A nanobody against the CRISPR protein Csm2

The binder covers a helical surface of the CRISPR system Cms protein Csm2 from Chloroflexota. Two stretches of the target chain form this patch, which is rich in acidic and polar side chains. Every structure and binding outcome described here comes from computation, not from experiment.

Target sequence: MGAVIRKRKINKGGRMSTVKEIMNADSSGKEMVTFSDAKGKELARDLKRSQIRNIFAEARKIESEWGMSSSAAMRSLNMLKPKLAYQAKRHKEVEPLRLVLVEAIDEVGNAKTEGEREQKFQRFMDLFESILAYHRFHGGN

Starting nanobody: QVQLQESGGGLVQPGGSLRLSCAASGTTFFGRYMGWYRQAPGKERELVASISRFGDTKYAESVEGRFTISRDNVKNTLYLQMNSLKPEDTAMYYCRDGYRNSWGQGTQVTVSS

Predicted structure:
């Protein structure tokens, strides 16, 4: 008997990056892909394709607004948060997606400059699109 | 890491046409939000046209109906077709992807008789 003090070896898949890390650091996109694969698989169990596609359509509308007025688009992005809360209350299978999106939206809002905010908004769109793709890949109905 | 190169500007008479190009190296434009911006001397830079990752387009009111943004994913090139050019379209024109936090050198468009 005796405790082994040595830390477990880092499992390549066991260190899931946080949404904050993906939004702020993941320049190669490798962490986003790993995260989105896992989240898409989780969501595929109960979240329907129509549900995630409908939420994504709101994000597409916000993206189309961004170039004309980034302040109006940012307001619309912030207002996505209460819309997601309403949907998650009615449909509990939305909640795991809502938590990811709200955290990502907060990181967009935390940007210090307009250029950084646009950059992080595009990262939010990449993240959401990746989750949508993996939800489909993992059999989401 | 993305290098954007604008080209296609020049001197043209009112009513004329130009086609601007924005070539990328090091990555692709596929699936990216892109835009054309312009800046006249002493003025703020303004959005002229944008194309979303899904192909949805938007235009400034001043150019709607005269300008067309498009993207060729095979050639990795963004375009701005400018028709019915007016003297007030005179400006330096820039392309931009949504991930860049800086501006390139642009291409000059001058519309004068």

Residues are numbered sequentially along each chain, without an antibody numbering scheme. Each trial makes one or more swaps in the template, the best design so far, and is compared with it.

What does Y33N do in the binder's CDR1? Computed binding goes down sharply. Tyr33 lies against the target's Glu63 and Gln122 and hydrogen-bonds to the backbone of Gly67, whereas the asparagine variant cannot be placed reliably on the target. Asparagine can form hydrogen bonds too, but probably lacks the reach and flat surface needed here.

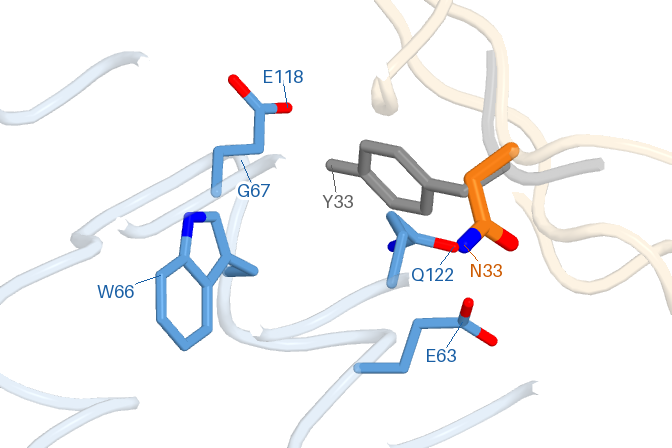
Y33N overlaid on the template's pose near target Glu63, Gly67 and Gln122, with the old side chain gray, the new one orange and target residues blue. These views use one predicted model apiece and draw its polar contacts as dashes; the text counts only contacts that most of the models share.

How does Y99R fare in CDR3? The variant is predicted to bind far more weakly. The binder's Tyr99 rests on target Gln122 and hydrogen-bonds to Asp126, while its backbone bonds to Gln119. Arginine might seem a natural partner for Asp126, yet no trustworthy complex emerges, suggesting that charge cannot replace the ring's fit.

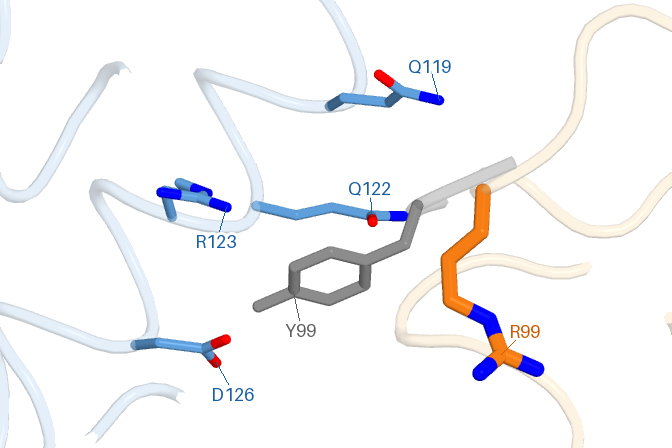
Y99R beside target Gln119, Gln122, Arg123 and Asp126.

What follows from S52T/D56E in CDR2? The pair is predicted to boost binding. The binder's Ser52 only grazes target Glu63, while threonine, with an extra methyl group, sits against both Glu63 and Ser64. The binder's Glu56 keeps the salt bridge that Asp56 made with target Arg60, and its Asn101 gains contact with target Gln119. Snugger packing is a plausible cause, though neither swap is tested alone. Both enter the template.

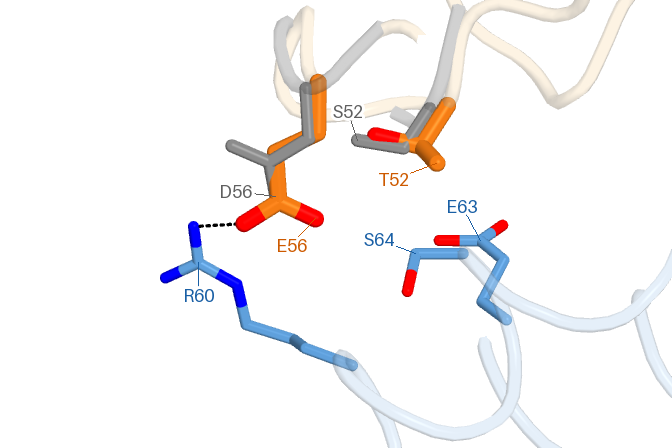
S52T/D56E with target Arg60, Glu63 and Ser64.

What is the effect of Y33W/G98L? Computed binding drops steeply, and the variant has no dependable pose. Tryptophan keeps an aromatic ring at binder position 33 but lacks the hydroxyl available to bond with target Gly67. Leucine adds bulk where CDR3's Gly98 just brushes target Glu118, Gln119 and Gln122. Either could spoil the fit.

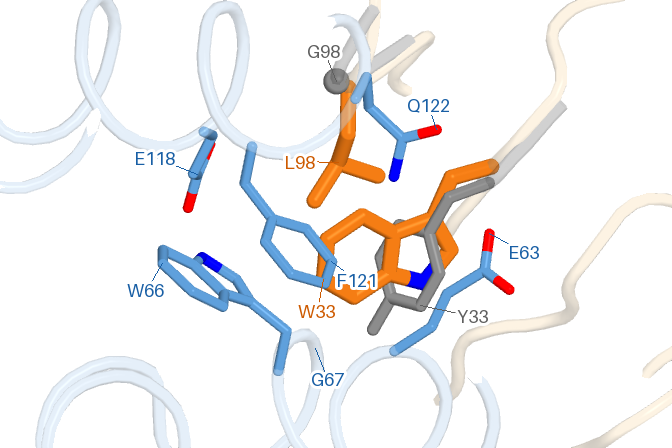
Y33W/G98L among target Glu63, Trp66, Gly67, Glu118, Phe121 and Gln122.

How does the CDR3 swap R96Y turn out? It is predicted to diminish binding greatly. The binder's Arg96 forms a salt bridge with target Glu118, which a neutral tyrosine cannot reproduce. The complex becomes uncertain, so that charge pair may help anchor the loop.

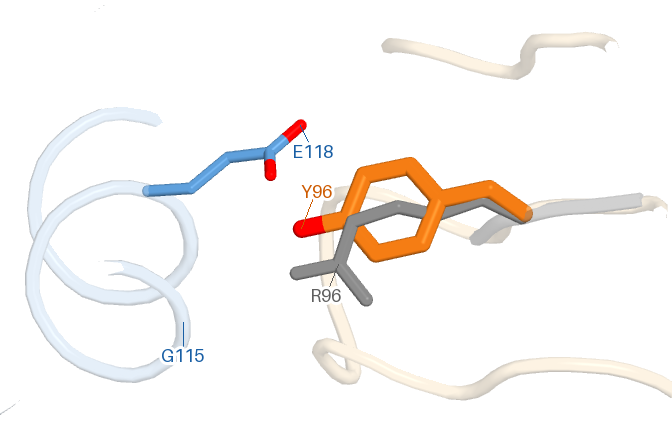
R96Y overlaid on the template's pose, near target Gly115 and Glu118.

What happens with Y59F/G98Y? Computed binding goes down a long way. In the binder's CDR2, Phe59 has the same marginal contact with target Met68 as Tyr59 did. The binder's Tyr98 now presses against target Glu118, where glycine hardly reached. These contacts do not explain the loss, and it cannot be assigned to either swap.

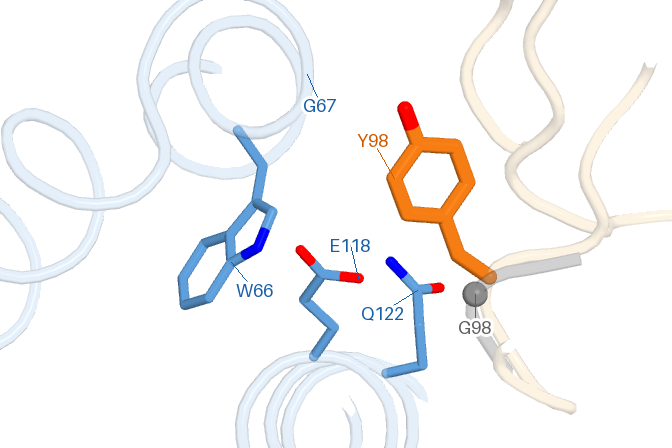
G98Y beside target Trp66, Gly67, Glu118 and Gln122.

Where does T52Y/R53Y lead in CDR2? This design is predicted to bind much more weakly, with no clear placement on the target. The binder's Arg53 forms salt bridges with target Glu63, Asp126 and Glu129, hydrogen-bonds to the side chain and backbone of Gln122, and lies against Met125. Tyrosine cannot offset that cluster of negative charge. A ring at binder position 52 may also crowd the spot by target Glu63 and Ser64 where threonine fits, so both swaps are suspects.

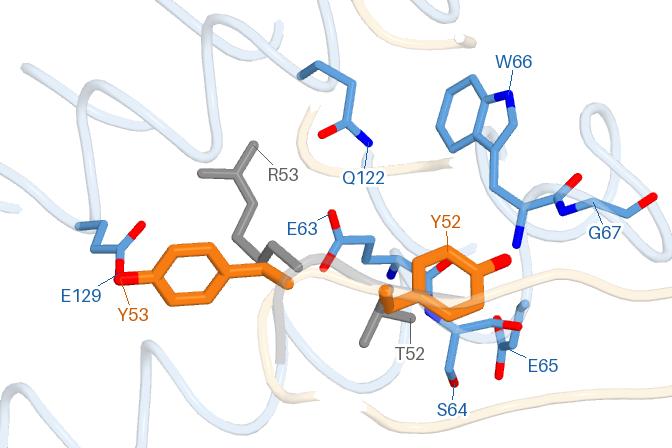
T52Y/R53Y overlaid on the template's pose, near target Glu63, Ser64, Gln122 and Glu129.

What does Y99K bring? Computed binding falls heavily, and the pose is again unreliable. Lysine gives up the ring that the binder's Tyr99 lays on target Gln122 and the hydroxyl it offers Asp126. As with arginine, a flexible cation seems a poor substitute, perhaps partly because the target's own Arg123 is nearby.

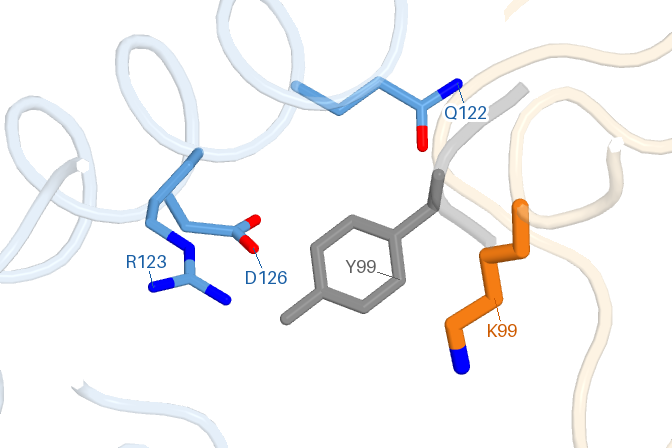
Y99K beside target Gln122, Arg123 and Asp126.

And R96H? The swap is predicted to diminish binding severely, leaving no credible complex. Histidine is shorter than arginine and mostly uncharged at neutral pH. Like tyrosine, it probably cannot sustain the binder's salt bridge to target Glu118.

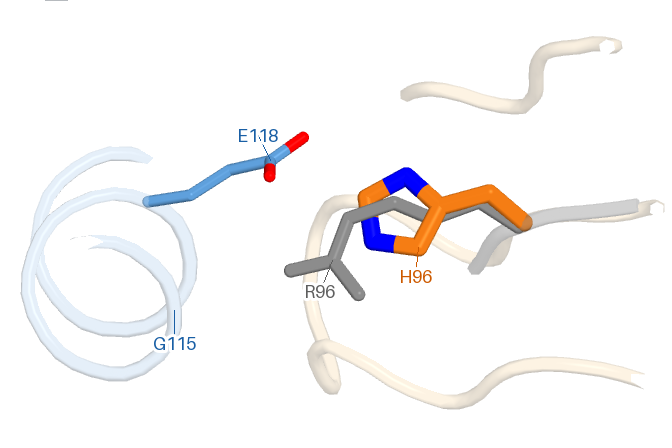
R96H overlaid on the template's pose, near target Gly115 and Glu118.

What comes of Y33K/R96K? The variant is predicted to bind far more weakly and finds no convincing pose. The binder loses Tyr33's ring against target Glu63 and Gln122, along with its bond to Gly67. Lysine at binder position 96 keeps a positive charge for target Glu118, though with less reach than arginine. Since changing Tyr33 alone has already proved costly, this trial cannot tell whether Lys96 is tolerated.

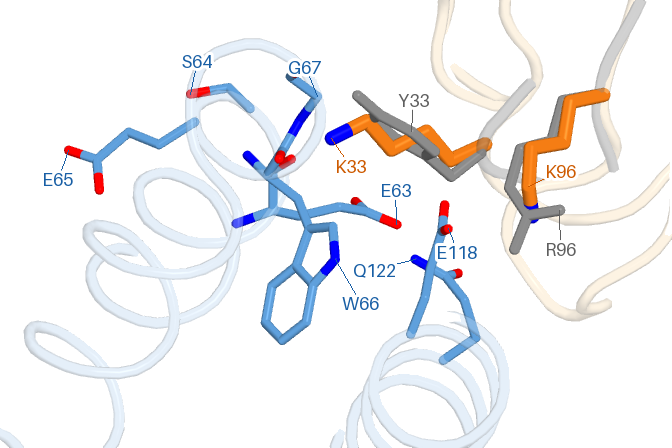
Y33K/R96K overlaid on the template's pose, near target Glu63, Gly67, Glu118 and Gln122.

How does K58Y play out in CDR2? Computed binding goes down markedly, and the binder's position becomes doubtful. Its Lys58 simply leans on target Ser64, a modest contact that does not account for so large a loss. A rigid ring may fit badly where a flexible chain can bend, or the positive charge may suit this acidic surface.

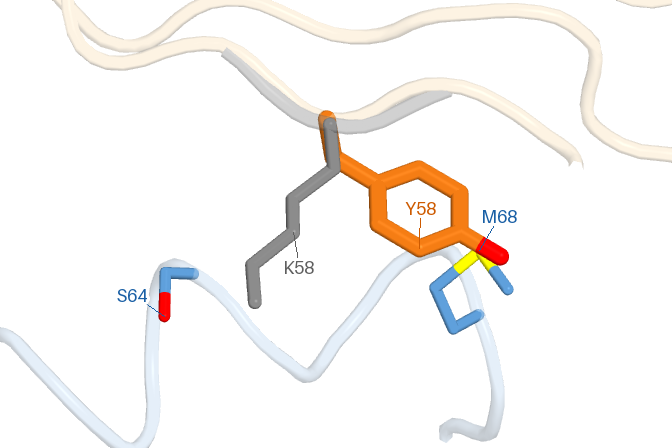
K58Y overlaid on the template's pose, near target Ser64 and Met68.

What about F54L/R100Y? Together they are predicted to diminish binding substantially, and no well-defined complex results. In CDR2, the binder's Phe54 nestles against the target's Phe56, Arg60 and Glu129, and leucine keeps the hydrophobic character without the flat aromatic face. In CDR3, Arg100 only skims target Gln119. The lost ring looks the likelier cause, but the swaps are not separated.

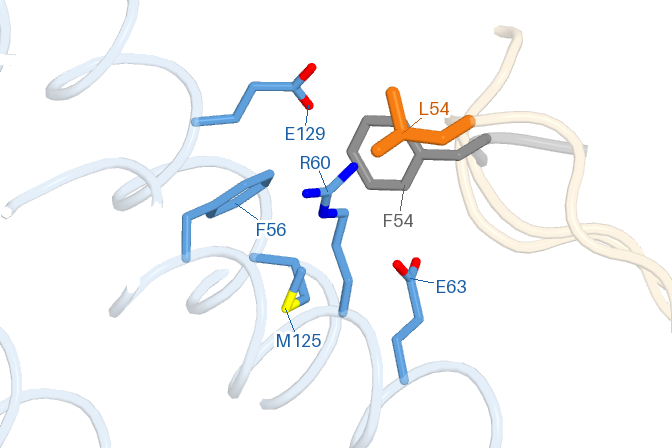
F54L among target Phe56, Arg60, Glu63, Met125 and Glu129.

What does Y33G/N101D do? Computed binding declines steeply, with no reliable pose. Glycine removes the whole side chain that binder position 33 sets against target Glu63, Gly67 and Gln122. The binder's Asn101 touches target Gly115 and Gln119, and aspartate there would bring a negative charge toward a stretch containing Glu116 and Glu118. Both changes could contribute.

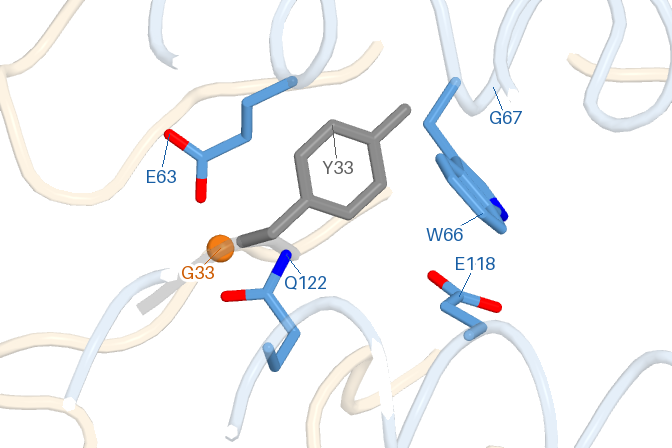
Y33G overlaid on the template's pose, near target Glu63, Trp66, Gly67, Glu118 and Gln122.

How does G98P fare in CDR3? The variant is predicted to bind much more tightly. Where the binder's Gly98 makes only glancing contacts, proline settles against target Glu118. Tyrosine reached that residue too, in a pair of swaps that lost ground, so contact alone may not be the reason. Proline is compact and restricts the backbone, which could hold the loop in a shape that presents Arg96 and Tyr99 to the target. It joins Thr52 and Glu56 in the template.

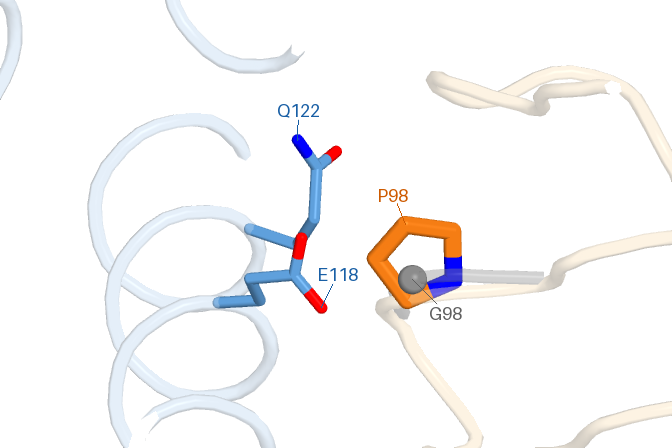
G98P beside target Glu118 and Gln122.

What is the result of Y99D/R100S? Computed binding goes down drastically, and the complex loses its definition. In this template the binder's Tyr99 still rests on target Gln122 and bonds to Gln119 through its backbone, though its bond to Asp126 is gone. Aspartate removes the ring and puts a negative charge near that acidic residue, while serine replaces an arginine that scarcely meets target Gln119. The earlier single swaps at position 99 point to the missing ring, although Ser100 may contribute.

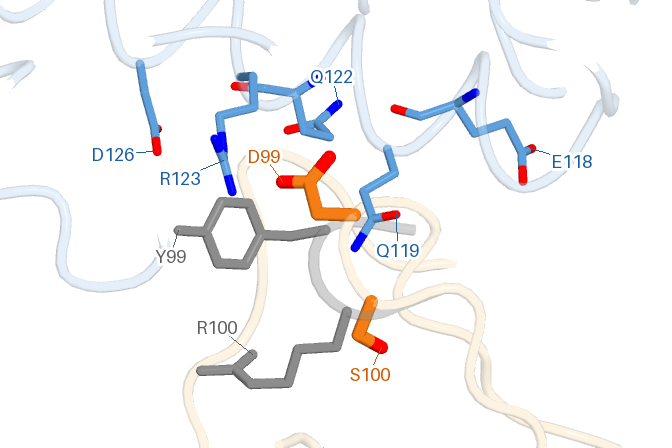
Y99D/R100S near target Glu118, Gln119, Gln122, Arg123 and Asp126.

The best design overall carries S52T/D56E/G98P. It is predicted to bind far more tightly than the starting nanobody, and its interface is modelled with confidence. That model also shows a salt bridge from the binder's unchanged Arg32 to target Asp126.

Final nanobody: QVQLQESGGGLVQPGGSLRLSCAASGTTFFGRYMGWYRQAPGKERELVASITRFGETKYAESVEGRFTISRDNVKNTLYLQMNSLKPEDTAMYYCRDPYRNSWGQGTQVTVSS

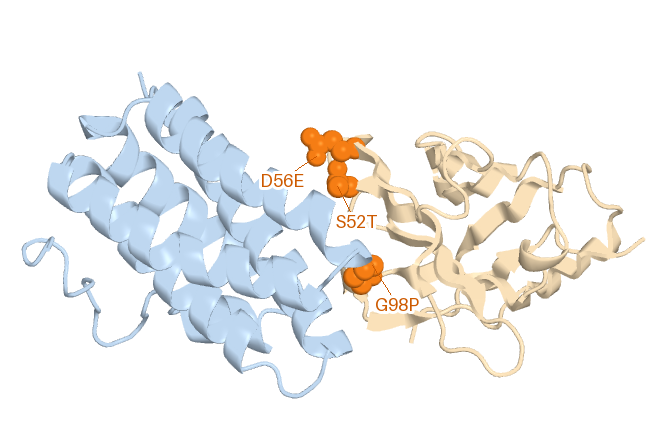
The whole final complex, with the target pale blue, the binder pale orange and the side chains that differ from the start as orange spheres.

For this target, the predictions favor a binder that meets charged patches with well-placed opposite charges. Arg53 faces the target's Glu63, Asp126 and Glu129, Arg96 pairs with Glu118, and an acidic residue at binder position 56 pairs with Arg60. They also favor keeping the binder's aromatic rings: Tyr33 by target Glu63 and Gly67, Tyr99 on Gln122 and, less certainly, Phe54 against the target's Phe56 and Arg60. Single swaps give the clearest support for Tyr33, Lys58, Arg96 and Tyr99.

The predicted gains come from compact changes around those anchors: proline at binder position 98, and threonine at 52 together with glutamate at 56. The predictions argue against replacing either anchoring tyrosine, even with a positive residue near the target's acids, and against neutral residues at 96 or tyrosine at 58. Large side chains at 52 and 98 also look risky, though they appear only alongside other swaps.